Designing a minibinder for Arabidopsis ABCG3

The target is ABC transporter G family member 3 (ABCG3) from Arabidopsis thaliana.

Target sequence: IAWKDLTVTMKGKRKYSDKVVKSSNGYAFPGTMTVIMGPAKSGKSTLLRALAGRLPPSAKMYGEVFVNGSKSHMPYGSYGFVERETQLIGSLTVREFLYYSALLQLPGFLFQKRSVVEDAIQAMSLSDYANKLIGGHCYMKGLRSGERRRVSIARELVMRPHILFIDEPLYHLDSVSALLMMVTLKKLASMGCTLVFTIYQSSTEVFGLFDRICLLSNGNTLFFGETLACLQHFSNAGFPCPI

Starting binder: SPEDLQRLAEKIIELTREIFRALLLAKQGDPETALRKIEDLERKLQELEDEIGKYSPEEAKRLQDEVEKLRQLLEYIRKLIEFLLRE

A model of the two together, with the target as the first chain:
């Protein structure tokens, strides 16, 4: 996927439109992890949604998005989008939730979807949790935040997407859970899934796992390139790297 | 009592599974039977919500939130089954 001169405007709370993303350029290669980094209100979630075709009705997109060299919309089922906060059904086990999510999204293959569910469980390191309730409160004890976040991603993997967009995969995770998430996503990417996701900030260990960085501030792309080039660029300028 | 709220949580779990069994039945080619099961489950959900309402909001808030999630799920599945019946 690639984007050129991508600008997104949104109606502000005060009756005028602001440019949330300003003439951004970038790309993500198949099977790689491309990370959109930036502080709050940098435009990173808006850029992610623009690339996925998930902009709200109040937003206008200008510029071009290319998938495999074409200006086409991504077909249904070819991509996944994981929201920052995903509503899970606490009264189901992990396996049940993934199976019934598949039933709701995929007509005509009800009896053949068990292998896709098991693959998603394995891909997100959920094998030890597959028969546990998702839960989330005192009367339905269940998963912790790291496991719940991995279930959210696994739900989208049931569709076997070629490209997976994730809004803040590390949201509200402790450092250990965050590292496990990134190692898991790196492995997922190495198996052929193209990952594009947003991150507010990262540790040194997590930063080293990214293939490409799109650094945003106030809608402007401050840097786009390979991770090592990002470190050299800011080191040479004497500016603190995000690590 | 905590034991009573735990028992209600178990009823929510079973009801959730019945909802998904009805969805499976509809997709296996019997949406008419599935719709009747959904209508029965809607009644059971209302009875469960009424029973949870006998407890204080502080005690029951989490269970009420789960019931609301199930109500939204039932509405979605009902519409899906009605669509299947019209084809």
């Amino acid at each position: 996927i690639a984007w050129k001169d991508l600008t997104v405007t949104m109606k502000g709370k005060r009756k005028y439109s602001d440019k949330v993303v300003k003439s951004s350029n970038g790309y993500a290669f198949p099977g790689t992890m491309t990370v959109i980094m930036g502080p709050a209100k940098s435009g990173k979630s808006t850029l992610l949604r623009a690339l996925a075709g998930r902009l709200p009705p109040s937003a206008k997109m200008y510029g071009e998005v290319f998938v495999n060299g074409s200006k086409s919309h991504m077909p249904y089922g070819s991509y996944g989008f994981v929201e920052r906060e995903t509503q899970l059904i606490g009264s189901l086990t992990v396996r049940e939730f993934l199976y019934y999510s598949a039933l709701l999204q995929l007509p005509g293959f009800l009896f053949q979807k068990r292998s896709v569910v098991e693959d998603a469980i394995q891909a997100m390191s959920l094998s030890d949790y597959a028969n546990k309730l998702i839960g989330g409160h005192c009367y339905m004890k269940g998963l912790r935040s790291g496991e719940r976040r991995r279930v959210s991603i696994a739900r989208e993997l049931v569709m076997r997407p070629h490209i997976l967009f994730i809004d803040e995969p590390l949201y509200h995770l402790d450092s250990v859970s965050a590292l496990l998430m990134m190692v898991t996503l790196k492995k997922l990417a190495s198996m052929g899934c193209t990952l594009v996701f947003t991150i507010y900030q990262s540790s040194t260990e997590v930063f080293g796992l990214f293939d490409r960085i799109c650094l945003l501030s106030n809608g402007n792309t401050l840097f786009f390139g390979e991770t090592l080039a990002c470190l050299q660029h800011f080191s040479n300028a004497g500016f603190p790297c995000p690590i | 009592s905590p034991e009573d709220l735990q028992r209600l949580a178990e009823k929510i779990i079973e009801l959730t599974r019945e909802i998904f069994r009805a969805l499976l039945l509809a997709k296996q080619g019997d949406p008419e039977t599935a719709l009747r099961k959904i209508e029965d489950l809607e009644r059971k959900l209302q009875e469960l919500e009424d029973e949870i309402g006998k407890y204080s909001p502080e005690e029951a808030k989490r269970l009420q939130d789960e019931v609301e999630k199930l109500r939204q799920l039932l509405e979605y599945i009902r519409k899906l089954i009605e669509f299947l019946l019209r084809e």

Every structure and outcome here is computed, so better and worse refer to predictions about the interface and not to measured affinity.

What happens when the binder takes glutamine in place of Ile12, asparagine in place of Arg17 and phenylalanine in place of Leu24? On the target, Ile12 touches Met140, Arg17 forms a salt bridge with Glu96, and Leu24 meets Leu103. The design ranks about the same, so the starting binder remains the template, the best design so far. Phe24 adds the target's Tyr99, while the salt bridge disappears and Gln12 only grazes Met140. Gains and losses may cancel.

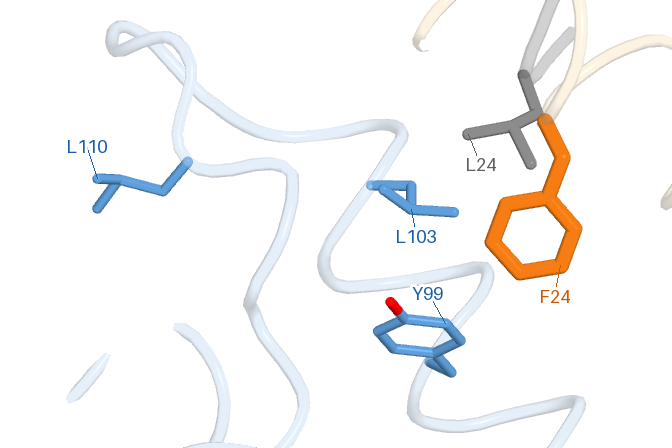
Phenylalanine (orange, new) in place of Leu24 (gray, old), with target residues Tyr99, Leu103 and Leu110 in blue. Each close-up shows one of several predicted models, with close polar atoms joined by dashes; the discussion ignores those that don't recur across predictions.

How does asparagine in place of Arg17 fare alongside methionine in place of Leu5 and valine in place of Leu23? These leucines rest against the target's Tyr139 and Leu104, respectively. The modelled interface deteriorates. Both replacements keep those partners, but the salt bridge goes again, as does a hydrogen bond from binder Gln6 to the Tyr139 backbone. Losing both polar links may be the cost.

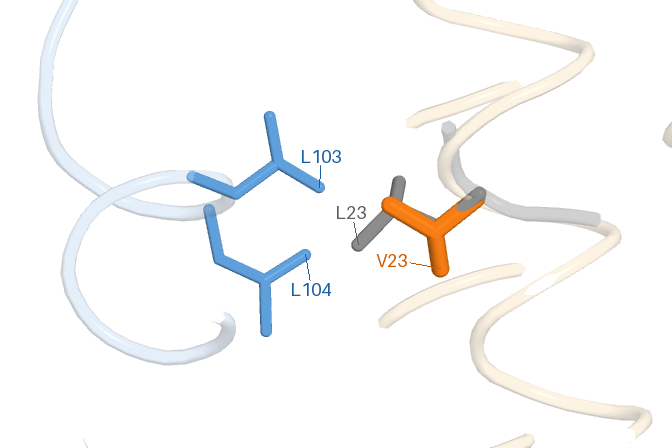
Valine in place of Leu23, beside the target's Leu103 and Leu104.

What about valine in place of Ile19, aspartate in place of Gln72 and tryptophan in place of Leu73? Ile19 has no lasting partner on the target, while Gln72 skims its Gln87 and Leu73 its Ile89. This set is predicted to strengthen binding and becomes the template. Trp73 lies against the target's Ile89 and Leu104, whereas Val19 and Asp72 make no persistent contact. The broad indole ring plausibly spans a hydrophobic patch that leucine hardly reaches, though the round does not isolate it.

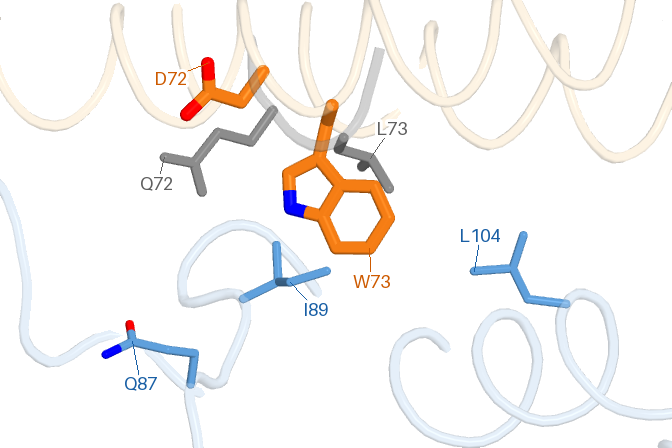
Tryptophan in place of Leu73 and aspartate in place of Gln72, with the target's Gln87, Ile89 and Leu104.

Does tyrosine in place of Glu59, with glutamate in place of Asp72, make a difference? Glu59 makes a backbone hydrogen bond to the target's Tyr139, and Asp72 has no regular partner. The ranking holds about level, and the template stays. Tyr59 keeps the bond, which probably needs no particular side chain, and Glu72 also fails to engage the target.

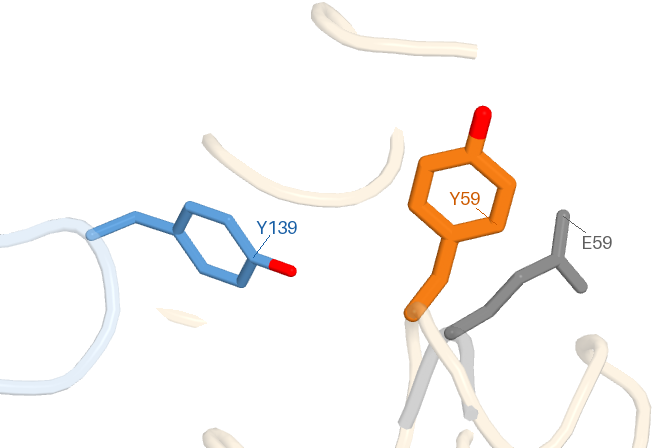
Tyrosine in place of Glu59, near the target's Tyr139.

What if glutamate in place of Asp72 comes with leucine in place of Tyr76, which brushes the target's Leu104? The pair is expected to hurt. Neither new residue settles against the target, and binder Leu24 and Gln28 lose their respective contacts with the target's Leu103 and Leu110. The tyrosine may help seat this end of the interface despite its light touch.

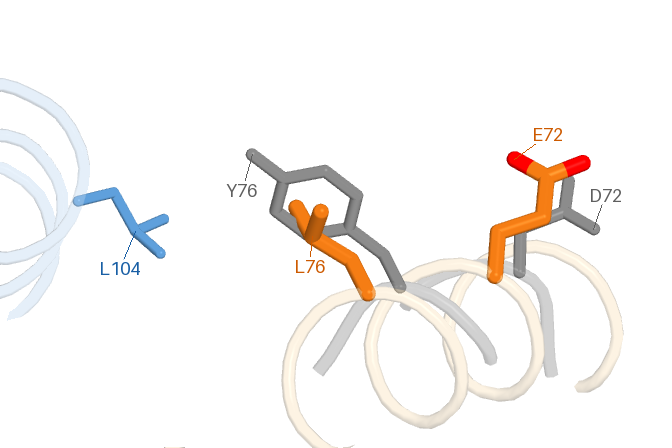
Leucine in place of Tyr76 and glutamate in place of Asp72, with the target's Leu104.

And if glutamate in place of Asp72 accompanies arginine in place of Lys27? The lysine leans on the target's Leu103 and hydrogen bonds to its backbone. Predicted binding is essentially unchanged, and neither substitution is kept. Arg27 gives up the packing but preserves the bond, suggesting that either long donor can serve.

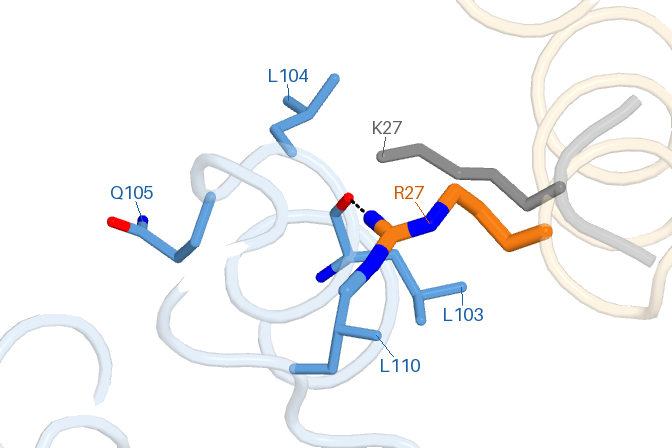
Arginine in place of Lys27, with the target's Leu103, Leu104, Gln105 and Leu110.

What follows from glutamate in place of Arg62, again with glutamate in place of Asp72? In the template, Arg62 sits against the target's Cys138. The modelled interface improves, and both substitutions carry forward. Glu62 meets the target's His137, while binder Gln6 regains its bond to Tyr139 and binder Ile12 returns to Met140. Since Glu72 brings no gain in earlier combinations, position 62 is the likelier cause. Removing arginine may let this target loop fit more closely.

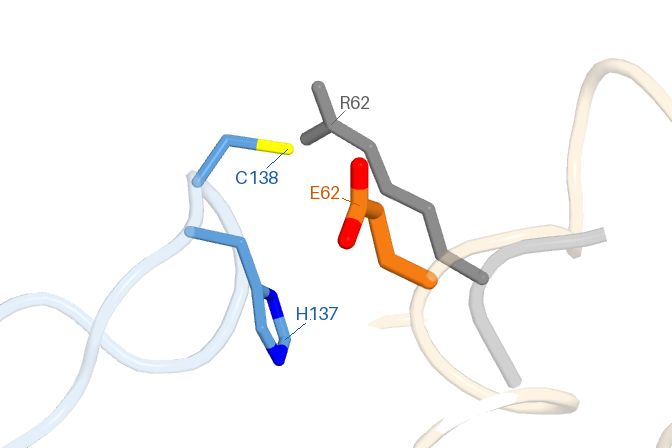
Glutamate in place of Arg62, beside the target's His137 and Cys138.

How does the new template respond to phenylalanine in place of Leu23 and arginine in place of Glu62? Leu23 contacts the target's Leu103 and Leu104, and Glu62 its His137. The variant ranks worse. Phe23 retains both partners, but Arg62 shifts to Cys138, and the recovered contacts of binder Gln6 and Ile12 vanish. That reversal points toward arginine without clearing phenylalanine.

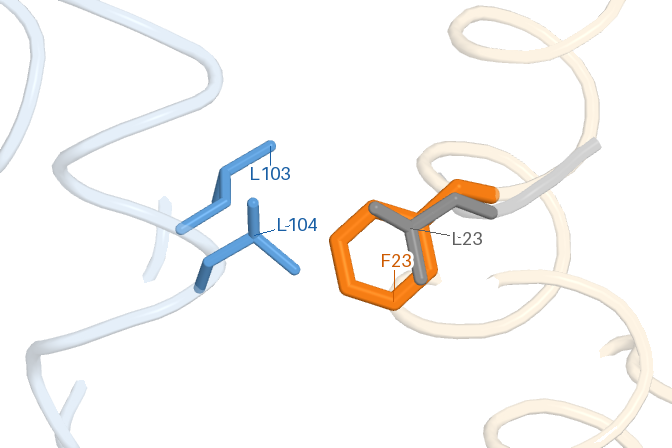
Phenylalanine in place of Leu23, with the target's Leu103 and Leu104.

Is the answer different when arginine in place of Glu62 joins isoleucine in place of Val19 and isoleucine in place of Val67? Neither valine consistently touches the target. Together, the substitutions are predicted to weaken binding. The isoleucines find no partners either, and Arg62 moves from the target's His137 to Tyr139, which loses contacts with binder Leu5, Gln6 and Ala9. Arginine again seems to disturb the fit around this loop.

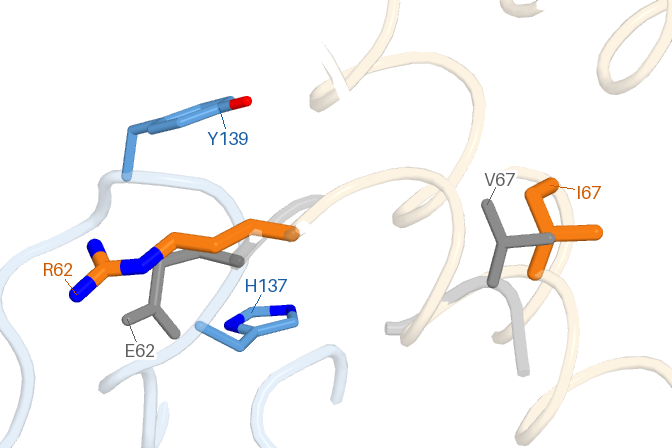
Arginine in place of Glu62 and isoleucine in place of Val67, with the target's His137 and Tyr139.

What does swapping charges do, with arginine in place of Glu62 and glutamate in place of Lys69? Glu62 adjoins the target's His137, while Lys69 just reaches its Gln87. The swap ranks worse. Glu69 makes only glancing contacts, Arg62 turns to Cys138, and binder Gln6 loses its hydrogen bond. Net charge is unchanged, so the placement of these side chains probably matters more than their total charge.

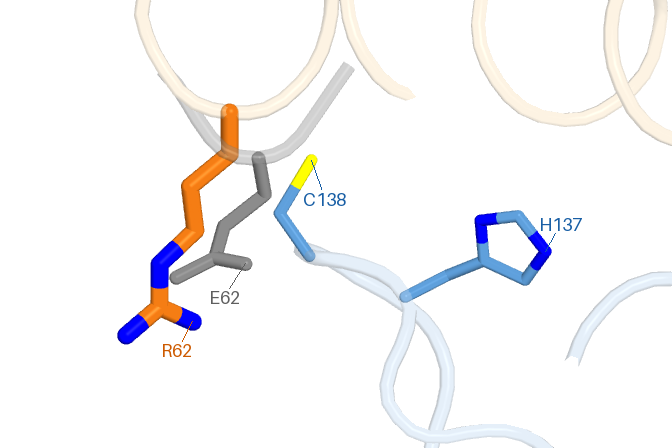
Arginine in place of Glu62, near the target's His137 and Cys138.

What does leucine in place of Glu62 do alone, at that contact with the target's His137? It is expected to help, and it enters the template. Leu62 keeps His137 and adds the target's Tyr139, with no contact changes elsewhere. Here the credit belongs to one substitution. A nonpolar side chain apparently suits these two rings better than either charged residue does.

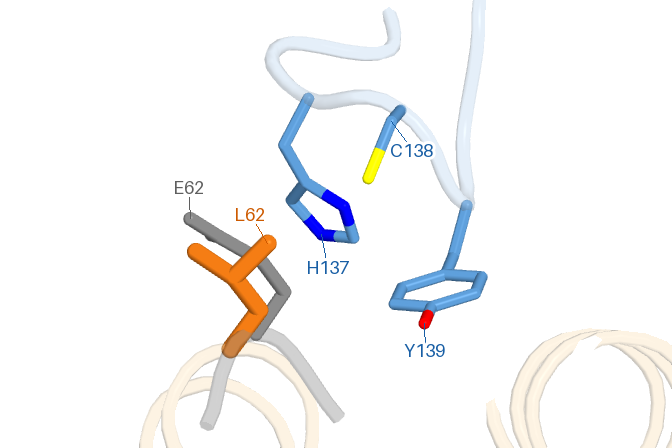
Leucine in place of Glu62, with the target's His137, Cys138 and Tyr139.

Where do tryptophan in place of Arg21 and arginine in place of Leu62 lead? Arg21 grazes the target's Tyr100, and Leu62 touches its His137 and Tyr139. The modelled interface deteriorates. Trp21 gains a hydrogen bond to Tyr100, but Arg62 holds only His137, and binder Leu24 trades the target's Leu103 for Phe111. Any benefit from the bond may be outweighed by losing Leu62.

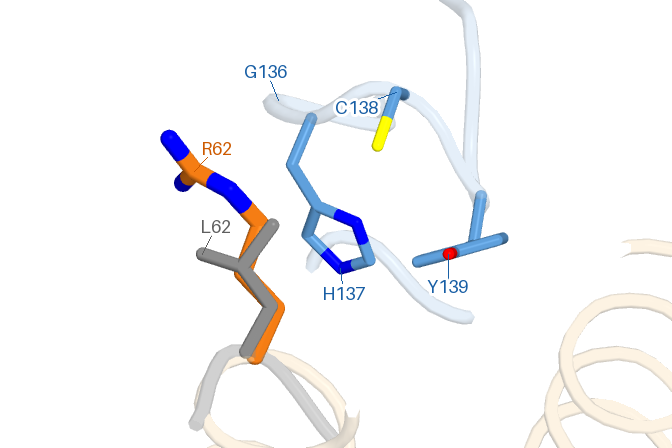
Arginine in place of Leu62, beside the target's Gly136 through Tyr139.

What comes of phenylalanine in place of Ile13, also with arginine in place of Leu62? Ile13 nestles among the target's Ser91, Leu133 and Met140. This design ranks far worse. Phe13 exchanges Leu133 for the target's His137, Arg62 scarcely reaches Cys138, and binder Gln6 and Ala9 lose Tyr139. The drop exceeds those in other rounds that restore arginine, suggesting that the ring fits poorly at position 13.

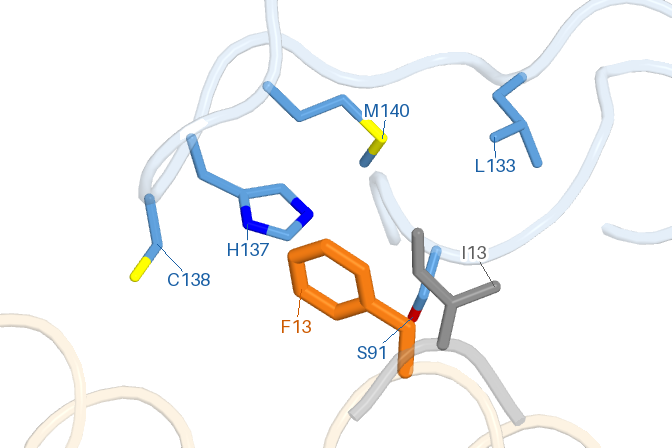
Phenylalanine in place of Ile13, among the target's Ser91, Leu133, His137 and Met140.

How about aspartate in place of Ile13, at that same site, with tyrosine in place of Phe20, which contacts the target's Ile89, Leu92 and Tyr100? The pair is predicted to weaken binding greatly. The binder cannot be placed reliably, so there are no contacts to explain the result. Burying a charge or a hydroxyl among largely nonpolar neighbours could be costly, and either substitution or both may be responsible.

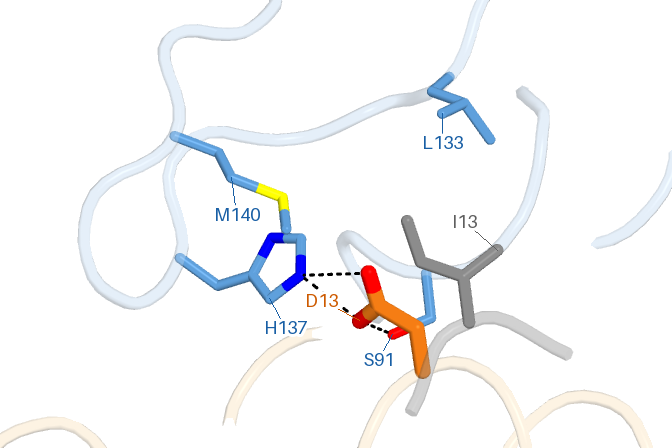
Aspartate in place of Ile13, with the target's Ser91, Leu133, His137 and Met140.

The best design overall carries valine in place of Ile19, leucine in place of Arg62, glutamate in place of Gln72 and tryptophan in place of Leu73. It ranks far better than the start, with moderate confidence in its predicted interface.

Its sequence: SPEDLQRLAEKIIELTREVFRALLLAKQGDPETALRKIEDLERKLQELEDEIGKYSPEEAKLLQDEVEKLREWLEYIRKLIEFLLRE

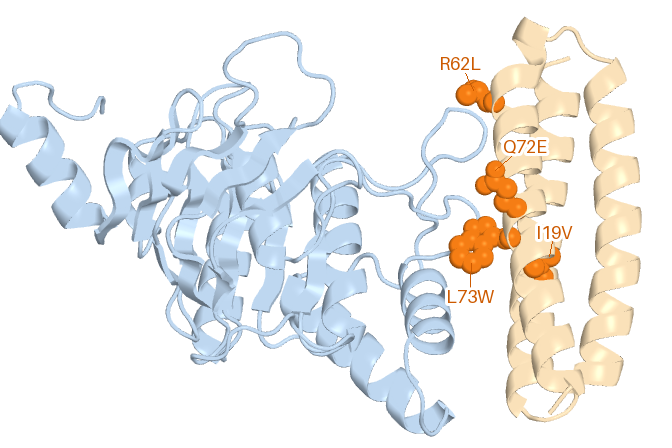
The final complex, with the target pale blue, the binder pale orange and side chains that differ from the start as orange spheres.

The predictions favor a largely nonpolar binder face covering two regions of the target. At the loop from His137 to Met140, the clearest preference is for leucine at binder position 62, ahead of glutamate and, by inference, arginine. Binder Leu5, Ala9, Ile12, Ile13 and Leu63 supply further aliphatic packing there, while Gln6 and Glu66 add hydrogen bonds.

Across the target's Ile89, Leu92, Tyr100, Leu103 and Leu104, the favored binder offers aromatic Phe20 and Trp73 and aliphatic Leu23 and Leu24, with Arg17 pairing with the target's Glu96 nearby. The predictions argue against arginine at 62 and most strongly against variants with an aromatic or charged residue at 13. Tyrosine at 20 and leucine at 76 also merit caution, though all these warnings rest on combined substitutions.